# Reading a nanobody interface on thioredoxin

The surface this nanobody covers on an Oscillospiraceae thioredoxin runs from the active-site cysteine motif along the helix that follows it, and across neighbouring loops. A largely nonpolar patch lies in the middle, with polar and acidic residues at its edges.

Target sequence: MIVNLDKNSFKTAIQSEKPILVDFWASWCAPCMMQGEILHQLDEKYPDLQIGKVNVDENRELAMQFRVDSIPTMILFKNNKPLELLIGLRPTDALLELFKKHGASV

Starting nanobody: QVQLQESGGGLVQAGGSLRLSCAASGRTGSIKFMGWFRQAPGKEREFVAAVGLKDGSTYYADSVKGRFTISRDNAKNTVFLQMNSLKPEDTAVYYCAGIQLPESYSADRGSNYWGKGTQVTVSS

The two are predicted to dock like this:
């Protein structure tokens, strides 16, 4: 499932005992739009994977907190801990392997 | 400095075909992908297709898979989008993009290169 996150829903989402991939993006960012389509296709095939999207222009405090200096940047969280940092575009199979690595059911 | 020039747009009947071209010129060495995005009236710009300039890998939006084919010529700085089995839903302005990775966020706009766009209209 893909959900849009703000400051408050982000705090709740990353507490999950299941891994959640958080995508930091902006509407003017071409590779972010590519990554968004990849995430959409991943979610359609594996709807139980948790994916959050943070628009950095609407959530500048979150972007600053996690020192997001380039986009797309994705961070995998579990139990309130950042587990993986991905800078730049990643294909579906690379993302799926990170979810599996951190205990997601395929 | 990269300049992108699209061509090949137009009016076509549903079920028809068009071929878009995009020529890149200038300092192209930092571009990792070239691709196509589209924007219909009242909608956000969306990804259509891209090709990796080093490895030739291709990516397609689900809405165009099997109907559109992205390719690159031997001169390496021109990409094509062959658009078959066109539907009225494909009506949009199509933008060529040169995609660098990663993009710096510190400015209020991205560092990717965009063409001016070419109109594609598919009539029913």
């Amino acid at each position: 499932m893909i959900v849009n996150l703000d400051k408050n829903s982000f705090k709740t989402a990353i507490q999950s005992e299941k891994p959640i991939l958080v995508d930091f993006w902006a509407s003017w960012c071409a590779p972010c739009m590519m990554q968004g389509e990849i995430l959409h296709q991943l979610d359609e095939k594996y709807p139980d994977l948790q994916i959050g999207k943070v628009n950095v222009d609407e959530n500048r405090e979150l972007a600053m907190q996690f020192r997001v200096d380039s986009i797309p940047t994705m961070i995998l969280f579990k139990n309130n801990k950042p587990l993986e940092l991905l800078i730049g575009l990643r294909p579906t199979d690379a993302l799926l392997e990170l979810f599996k690595k951190h205990g997601a059911s395929v | 400095q990269v300049q992108l020039q699209e061509s090949g747009g137009g009016l076509v009947q549903a079920g028809g075909s068009l071929r878009l071209s995009c020529a890149a010129s200038g300092r192209t060495g930092s571009i990792k992908f070239m691709g196509w995005f589209r924007q219909a009236p009242g909608k956000e710009r969306e990804f259509v297709a891209a090709v990796g300039l080093k490895d030739g890998s291709t990516y397609y939006a689900d809405s165009v898979k099997g109907r559109f084919t992205i390719s690159r010529d031997n001169a390496k700085n021109t990409v094509f989008l062959q658009m078959n089995s066109l539907k009225p839903e494909d009506t949009a302005v199509y933008y060529c993009a040169g995609i660098q990775l990663p993009e710096s966020y510190s400015a209020d706009r991205g560092s990717n290169y965009w063409g001016k766009g070419t109109q594609v209209t598919v009539s029913s």

Numbering is sequential along each chain and follows no antibody scheme. All structures here, and all effects of mutation, are computed rather than measured.

At the start, the binder's framework, CDR1 and CDR2 lie along the helix from the target's Ala30 to Gln41, while CDR3 reaches Trp28 and the loop around Ile71. Each variant is built on the running best and compared with it.

## F33W

Q: Is F33W positive, negative or null for predicted affinity?

A: Null, most likely. In CDR1, the binder's Phe33 rests on the target's Met34 and Leu89. Tryptophan reaches both, so the larger ring seems to add nothing. Phe33 stays.

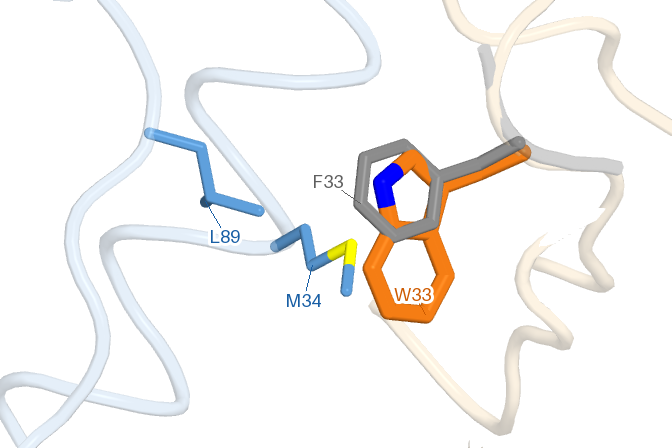
F33W beside the target's Met34 and Leu89, with the old side chain gray, the new one orange and target residues blue. Here and below, any dashes link polar atoms that lie close in one sampled model; the text goes by what most predictions agree on, which may be fewer bonds.

## E103I

Q: How does predicted binding shift, if at all, with E103I?

A: It shifts sharply upward. In CDR3, Glu103 lies against the target's Cys29 and Pro31 and forms a backbone hydrogen bond with Ile71. Isoleucine keeps that bond and sits against Trp28 and Pro31, while the binder's Leu101 gains Gly88 and Tyr105 gains Asp57. This greasy spot probably suits a hydrocarbon better than a charge. E103I becomes the running best.

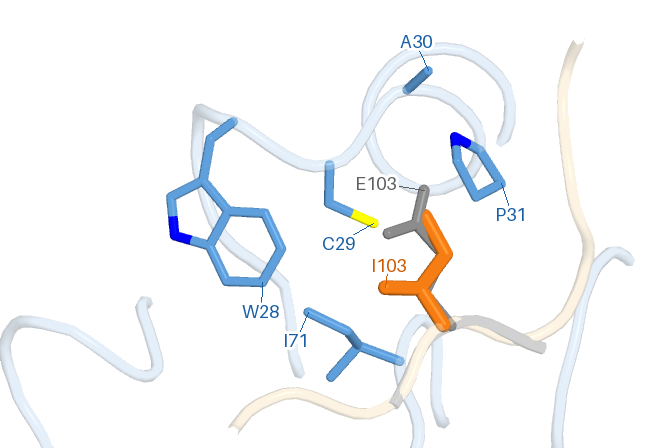
E103I near the target's Trp28, Cys29, Pro31 and Ile71.

## Q100P

Q: Is predicted binding lost with Q100P?

A: No, it's preserved. Glutamine and proline at this CDR3 position both only graze the target's Pro31, so little seems at stake. Gln100 stays.

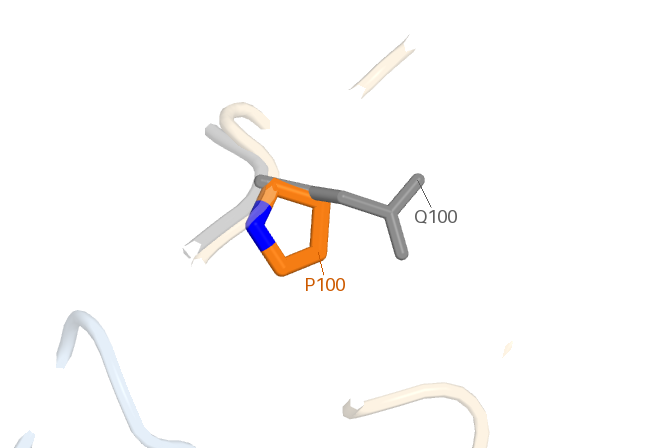
Q100P, with no target residue near enough to draw.

## N112G

Q: What does N112G do to predicted binding strength?

A: It is essentially unaffected. Asn112, late in CDR3, hydrogen-bonds to the backbone of the target's Trp28 and touches Ala30. Glycine gives up both contacts, which suggests they are dispensable here. The mutation is not kept.

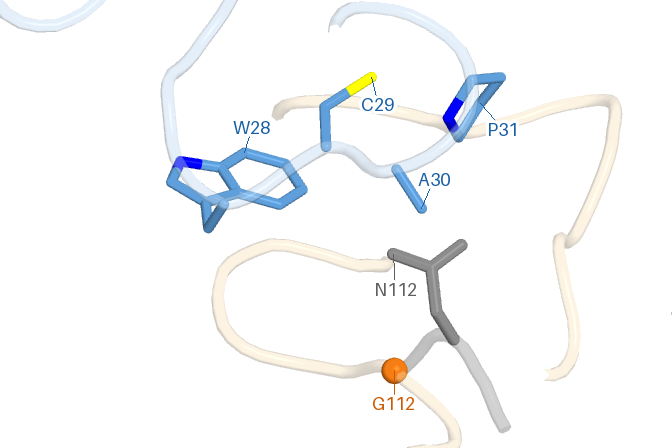
N112G near the target's Trp28 to Pro31.

## D108G+R109P

Q: How would you rate D108G+R109P for predicted affinity?

A: Positive, most likely. In CDR3, Asp108 has no lasting contact, and glycine just brushes the target's Trp28. Proline keeps Arg109's contact with Trp28 but surrenders its salt bridge to Asp57, while the binder's Tyr105 picks up Ile71. Glycine and proline may favor a useful turn, though neither can be credited alone. Both join the running best.

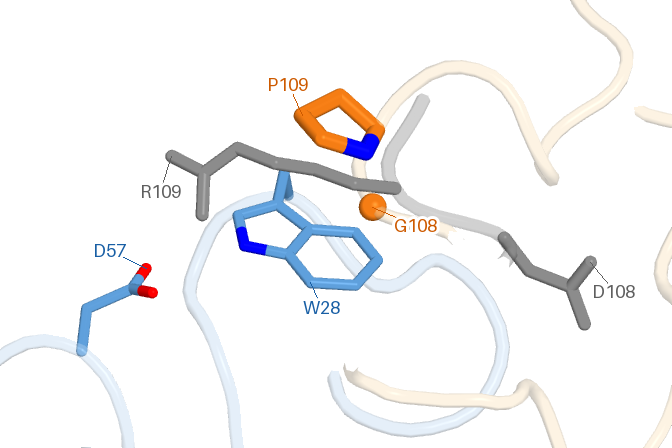
D108G+R109P with the target's Trp28 and Asp57.

## I103K

Q: Which way, if any, does I103K move predicted binding?

A: Steeply downward. Lysine keeps the backbone bond to the target's Ile71 but loses Trp28, and the binder's Leu101 leaves Pro72 and Gly88. Since glutamate also fares poorly, the site appears to dislike charge of either sign. Ile103 stays.

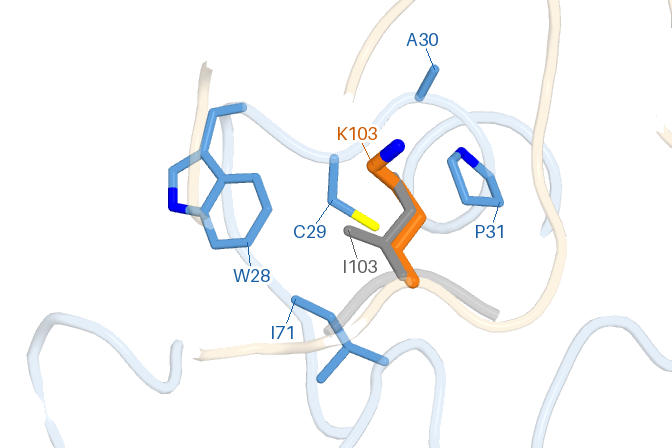
I103K near the target's Trp28, Cys29, Pro31 and Ile71.

## S104E

Q: Does S104E cost any predicted binding?

A: No, it holds. This CDR3 serine skims the target's Trp28 and Asp69, and glutamate skims Asp69 and Ser70. So peripheral a position can apparently tolerate a charge. Ser104 stays.

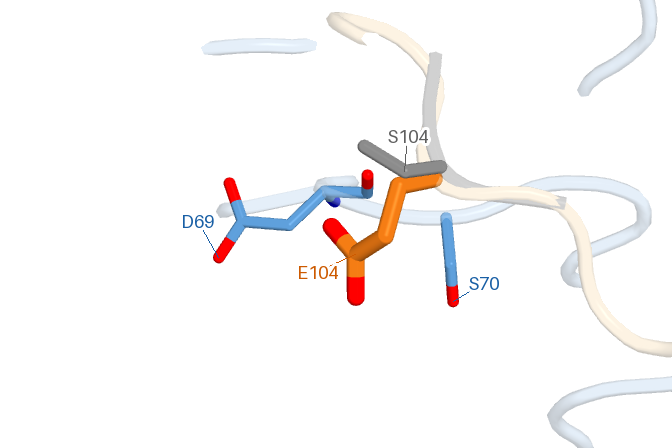
S104E beside the target's Asp69 and Ser70.

## I103M

Q: What is the impact of I103M on modelled binding strength?

A: It is about unchanged. Methionine matches isoleucine's contacts with the target's Trp28, Cys29 and Pro31, along with the Ile71 backbone bond. Nonpolar character seems to matter more than exact shape. Ile103 is retained.

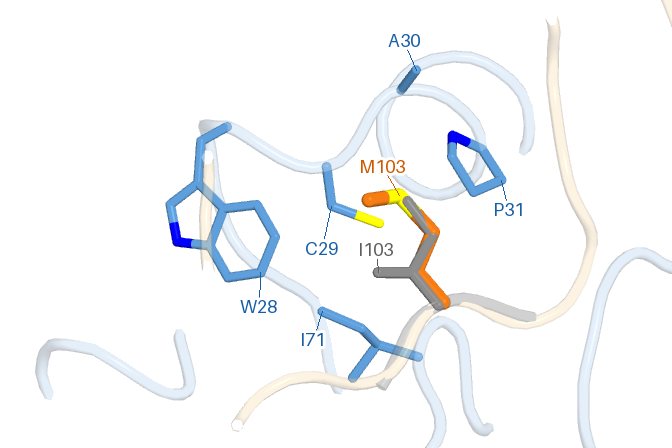
I103M near the target's Trp28, Cys29, Pro31 and Ile71.

## N112Q

Q: For predicted affinity, is N112Q positive, negative or null?

A: Probably null. Asn112 now hydrogen-bonds to the target's backbone at Trp28 and Ala30. The longer amide keeps the Ala30 bond and leans on Trp28, apparently an even trade. Asn112 stays.

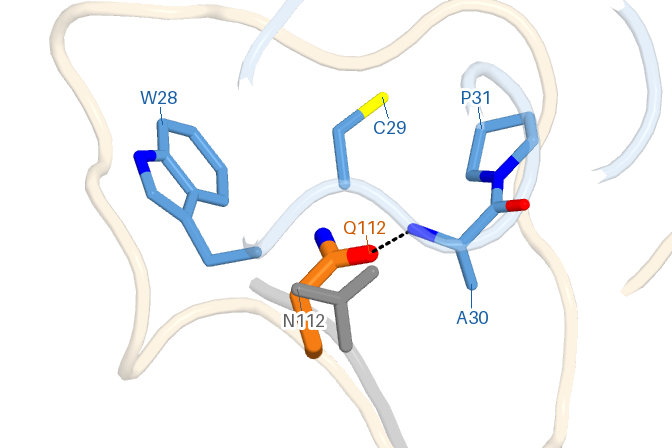
N112Q near the target's Trp28 to Pro31.

## G108F

Q: How does computed binding respond to G108F?

A: It falls a long way. Where glycine brushes the target's Trp28, phenylalanine finds no stable partner, and the binder's Leu101 loses Pro72 and Gly88. A bulky residue may disturb the shape of CDR3. Gly108 stays.

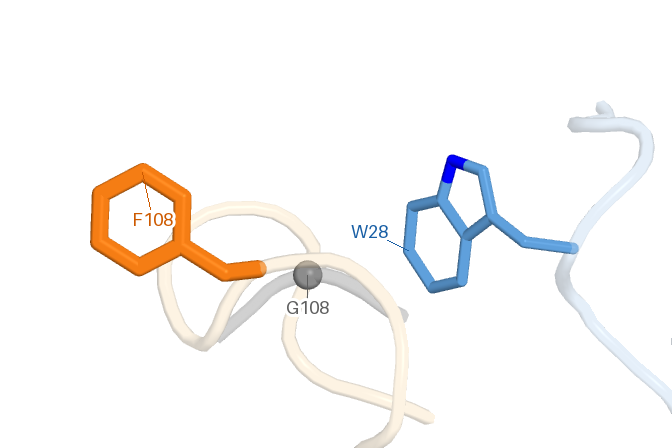
G108F with the target's Trp28.

## F33I

Q: Is binding predicted to be lost with F33I?

A: Yes, it declines. Isoleucine touches the target's Met34 but no longer Leu89, and the binder's Tyr59 loses Ile38 and Leu89. Phenylalanine and tryptophan both span Met34 and Leu89, so reach probably matters as well as greasiness. Phe33 stays.

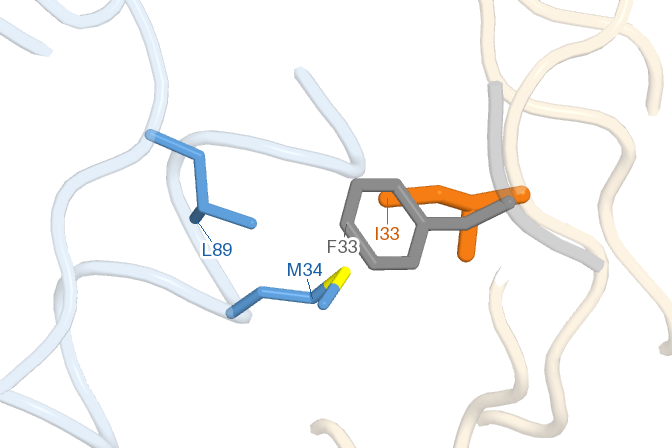
F33I with the target's Met34 and Leu89.

## F33H+S111R

Q: What effect does F33H+S111R have on predicted binding strength?

A: It decreases. The smaller, more polar histidine ring keeps the target's Met34 but misses Leu89. In CDR3, arginine loses Ser111's faint touch on Trp28. The missing Leu89 contact echoes F33I, but either mutation could be responsible. Neither is kept.

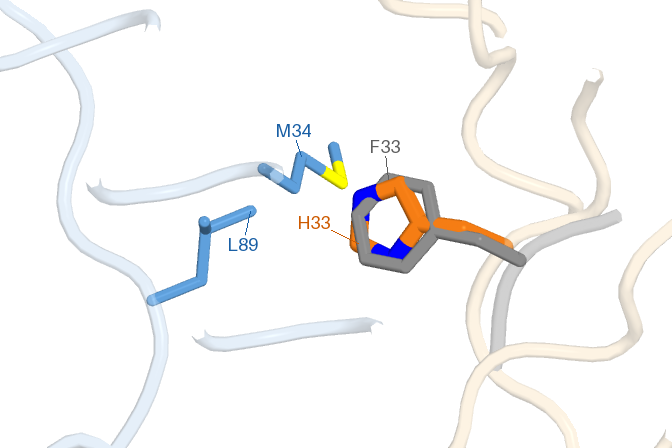
F33H with the target's Met34 and Leu89.

## F33V+G108H

Q: How does F33V+G108H rate for predicted affinity?

A: Strongly negative, most likely. Valine falls short of the target's Leu89. His108 gains packing and a hydrogen bond with Trp28, yet the binder's Leu101 again loses Pro72 and Gly88. Both mutations resemble earlier setbacks, and their shares cannot be separated. Both are dropped.

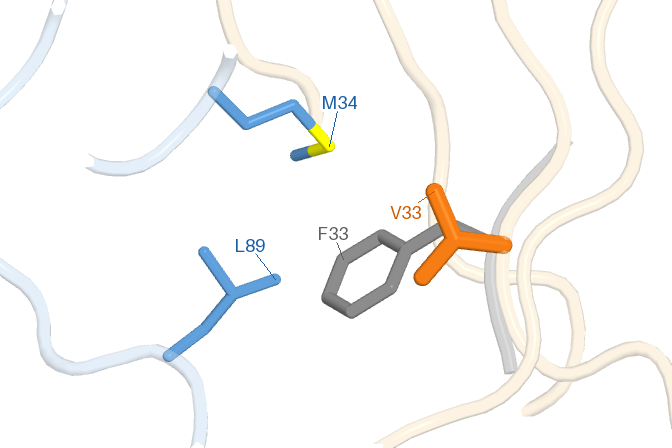
F33V with the target's Met34 and Leu89.

## I103Y+Y105T

Q: Does predicted binding shift with I103Y+Y105T?

A: It shifts downward. Tyr103 retains isoleucine's contacts. Further along CDR3, Thr105 keeps the backbone bond to the target's Asp69 and settles along Val68 to Ile71, but gives up the tyrosine's contacts with Ala26, Trp28, Val56 and Asp57. Losing that ring is a plausible cause, although the mutations are not tried apart. The running best stands.

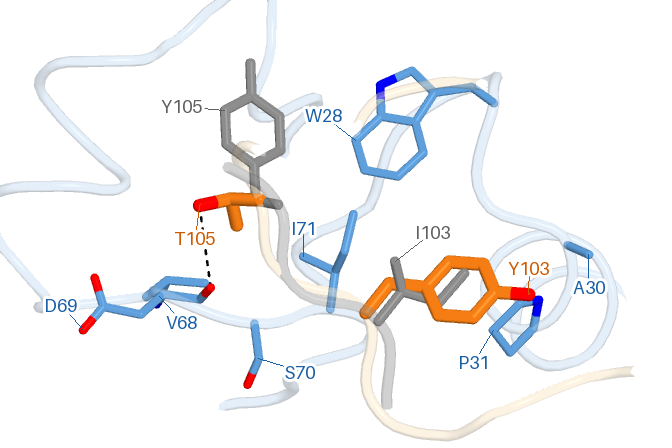
I103Y+Y105T near the target's Trp28, Pro31 and Val68 to Ile71.

## A50W

Q: Is any predicted binding lost with A50W?

A: Yes, a great deal. Ala50 in CDR2 touches the target's Met34. Tryptophan does too, but the binder's Phe33 loses Met34 and Leu89, and Tyr59 loses Met34. The big ring probably crowds out its neighbours. Ala50 stays.

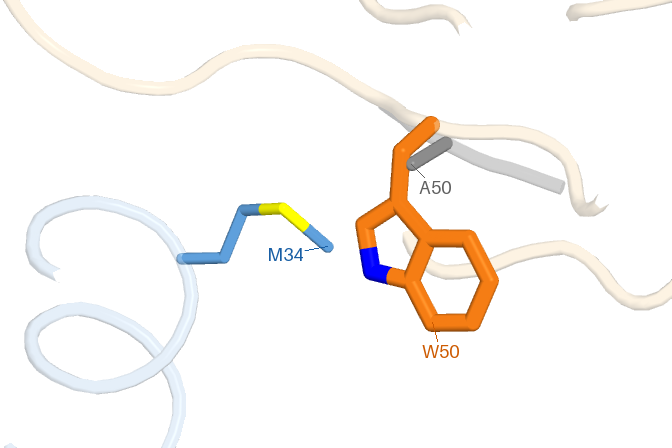
A50W against the target's Met34.

## N112F

Q: How does N112F affect predicted binding strength?

A: It decreases sharply. Phenylalanine touches the target's Ala30 but forms neither backbone hydrogen bond, and the binder's Leu101 loses Pro72 and Gly88. Because glycine is tolerated earlier without such bonding, aromatic bulk is the likelier problem. Asn112 stays.

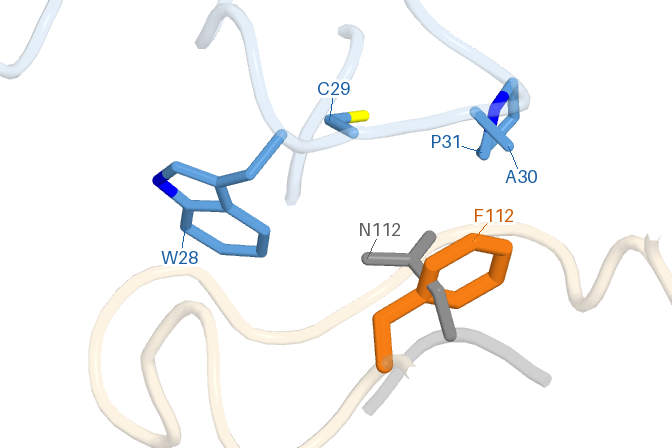
N112F near the target's Trp28 to Pro31.

## P102S

Q: Is P102S positive, negative or null for computed affinity?

A: Positive, most likely. In CDR3, Pro102 rests on the target's Ser70 and Ile87, whereas serine only grazes these and their neighbours. The binder's Leu101 loses Pro31 and Pro72 but gains a backbone hydrogen bond with Leu89. Removing proline's constraint may let the two backbones pair. P102S joins the running best.

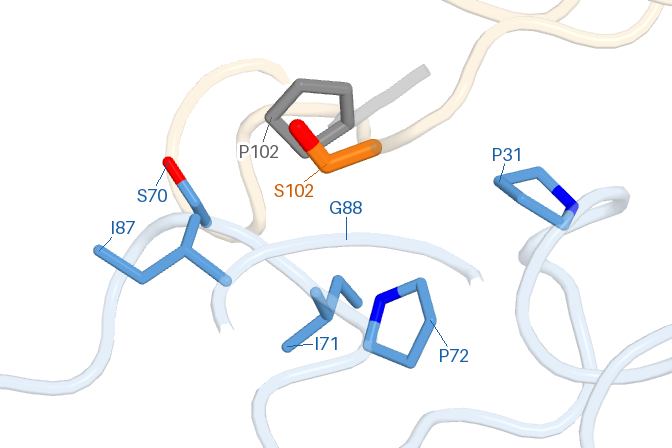
P102S near the target's Pro31, Ser70 to Pro72, Ile87 and Gly88.

## What this target wants

The best design overall carries P102S+E103I+D108G+R109P. It is predicted to bind far better than the start, with a confidently modelled interface.

Final nanobody: QVQLQESGGGLVQAGGSLRLSCAASGRTGSIKFMGWFRQAPGKEREFVAAVGLKDGSTYYADSVKGRFTISRDNAKNTVFLQMNSLKPEDTAVYYCAGIQLSISYSAGPGSNYWGKGTQVTVSS

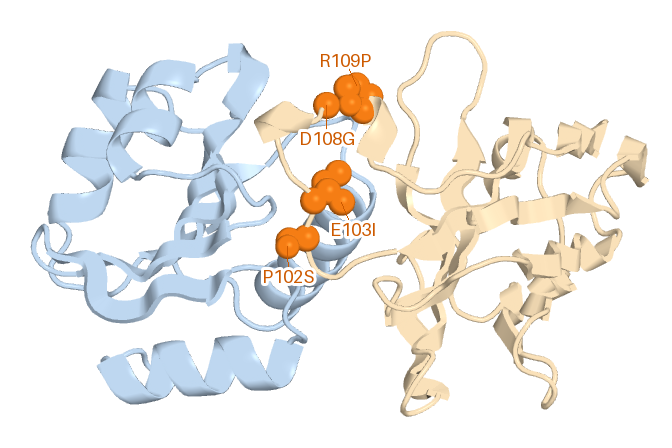
The final complex, with the target pale blue, the binder pale orange and the mutated side chains as orange spheres.

The predictions favor a nonpolar side chain, isoleucine or methionine, at binder position 103, against the target's Trp28, Cys29 and Pro31. They favor phenylalanine or tryptophan at 33 to span Met34 and Leu89, with a small residue at 50 leaving it room. In CDR3 they favor serine over proline at 102, the Gly108 and Pro109 pair and, less certainly, tyrosine at 105. Backbone hydrogen bonds tie this loop to the target's Asp69, Ile71 and Leu89.

The framework's Phe37, Phe47 and Trp114 cover the helix around the target's Met33, though no variant tests them. Binder positions 100 and 104 tolerate the substitutions tried. The predictions argue against charge at 103, shorter side chains at 33, and large aromatic rings at 50, 108 or 112.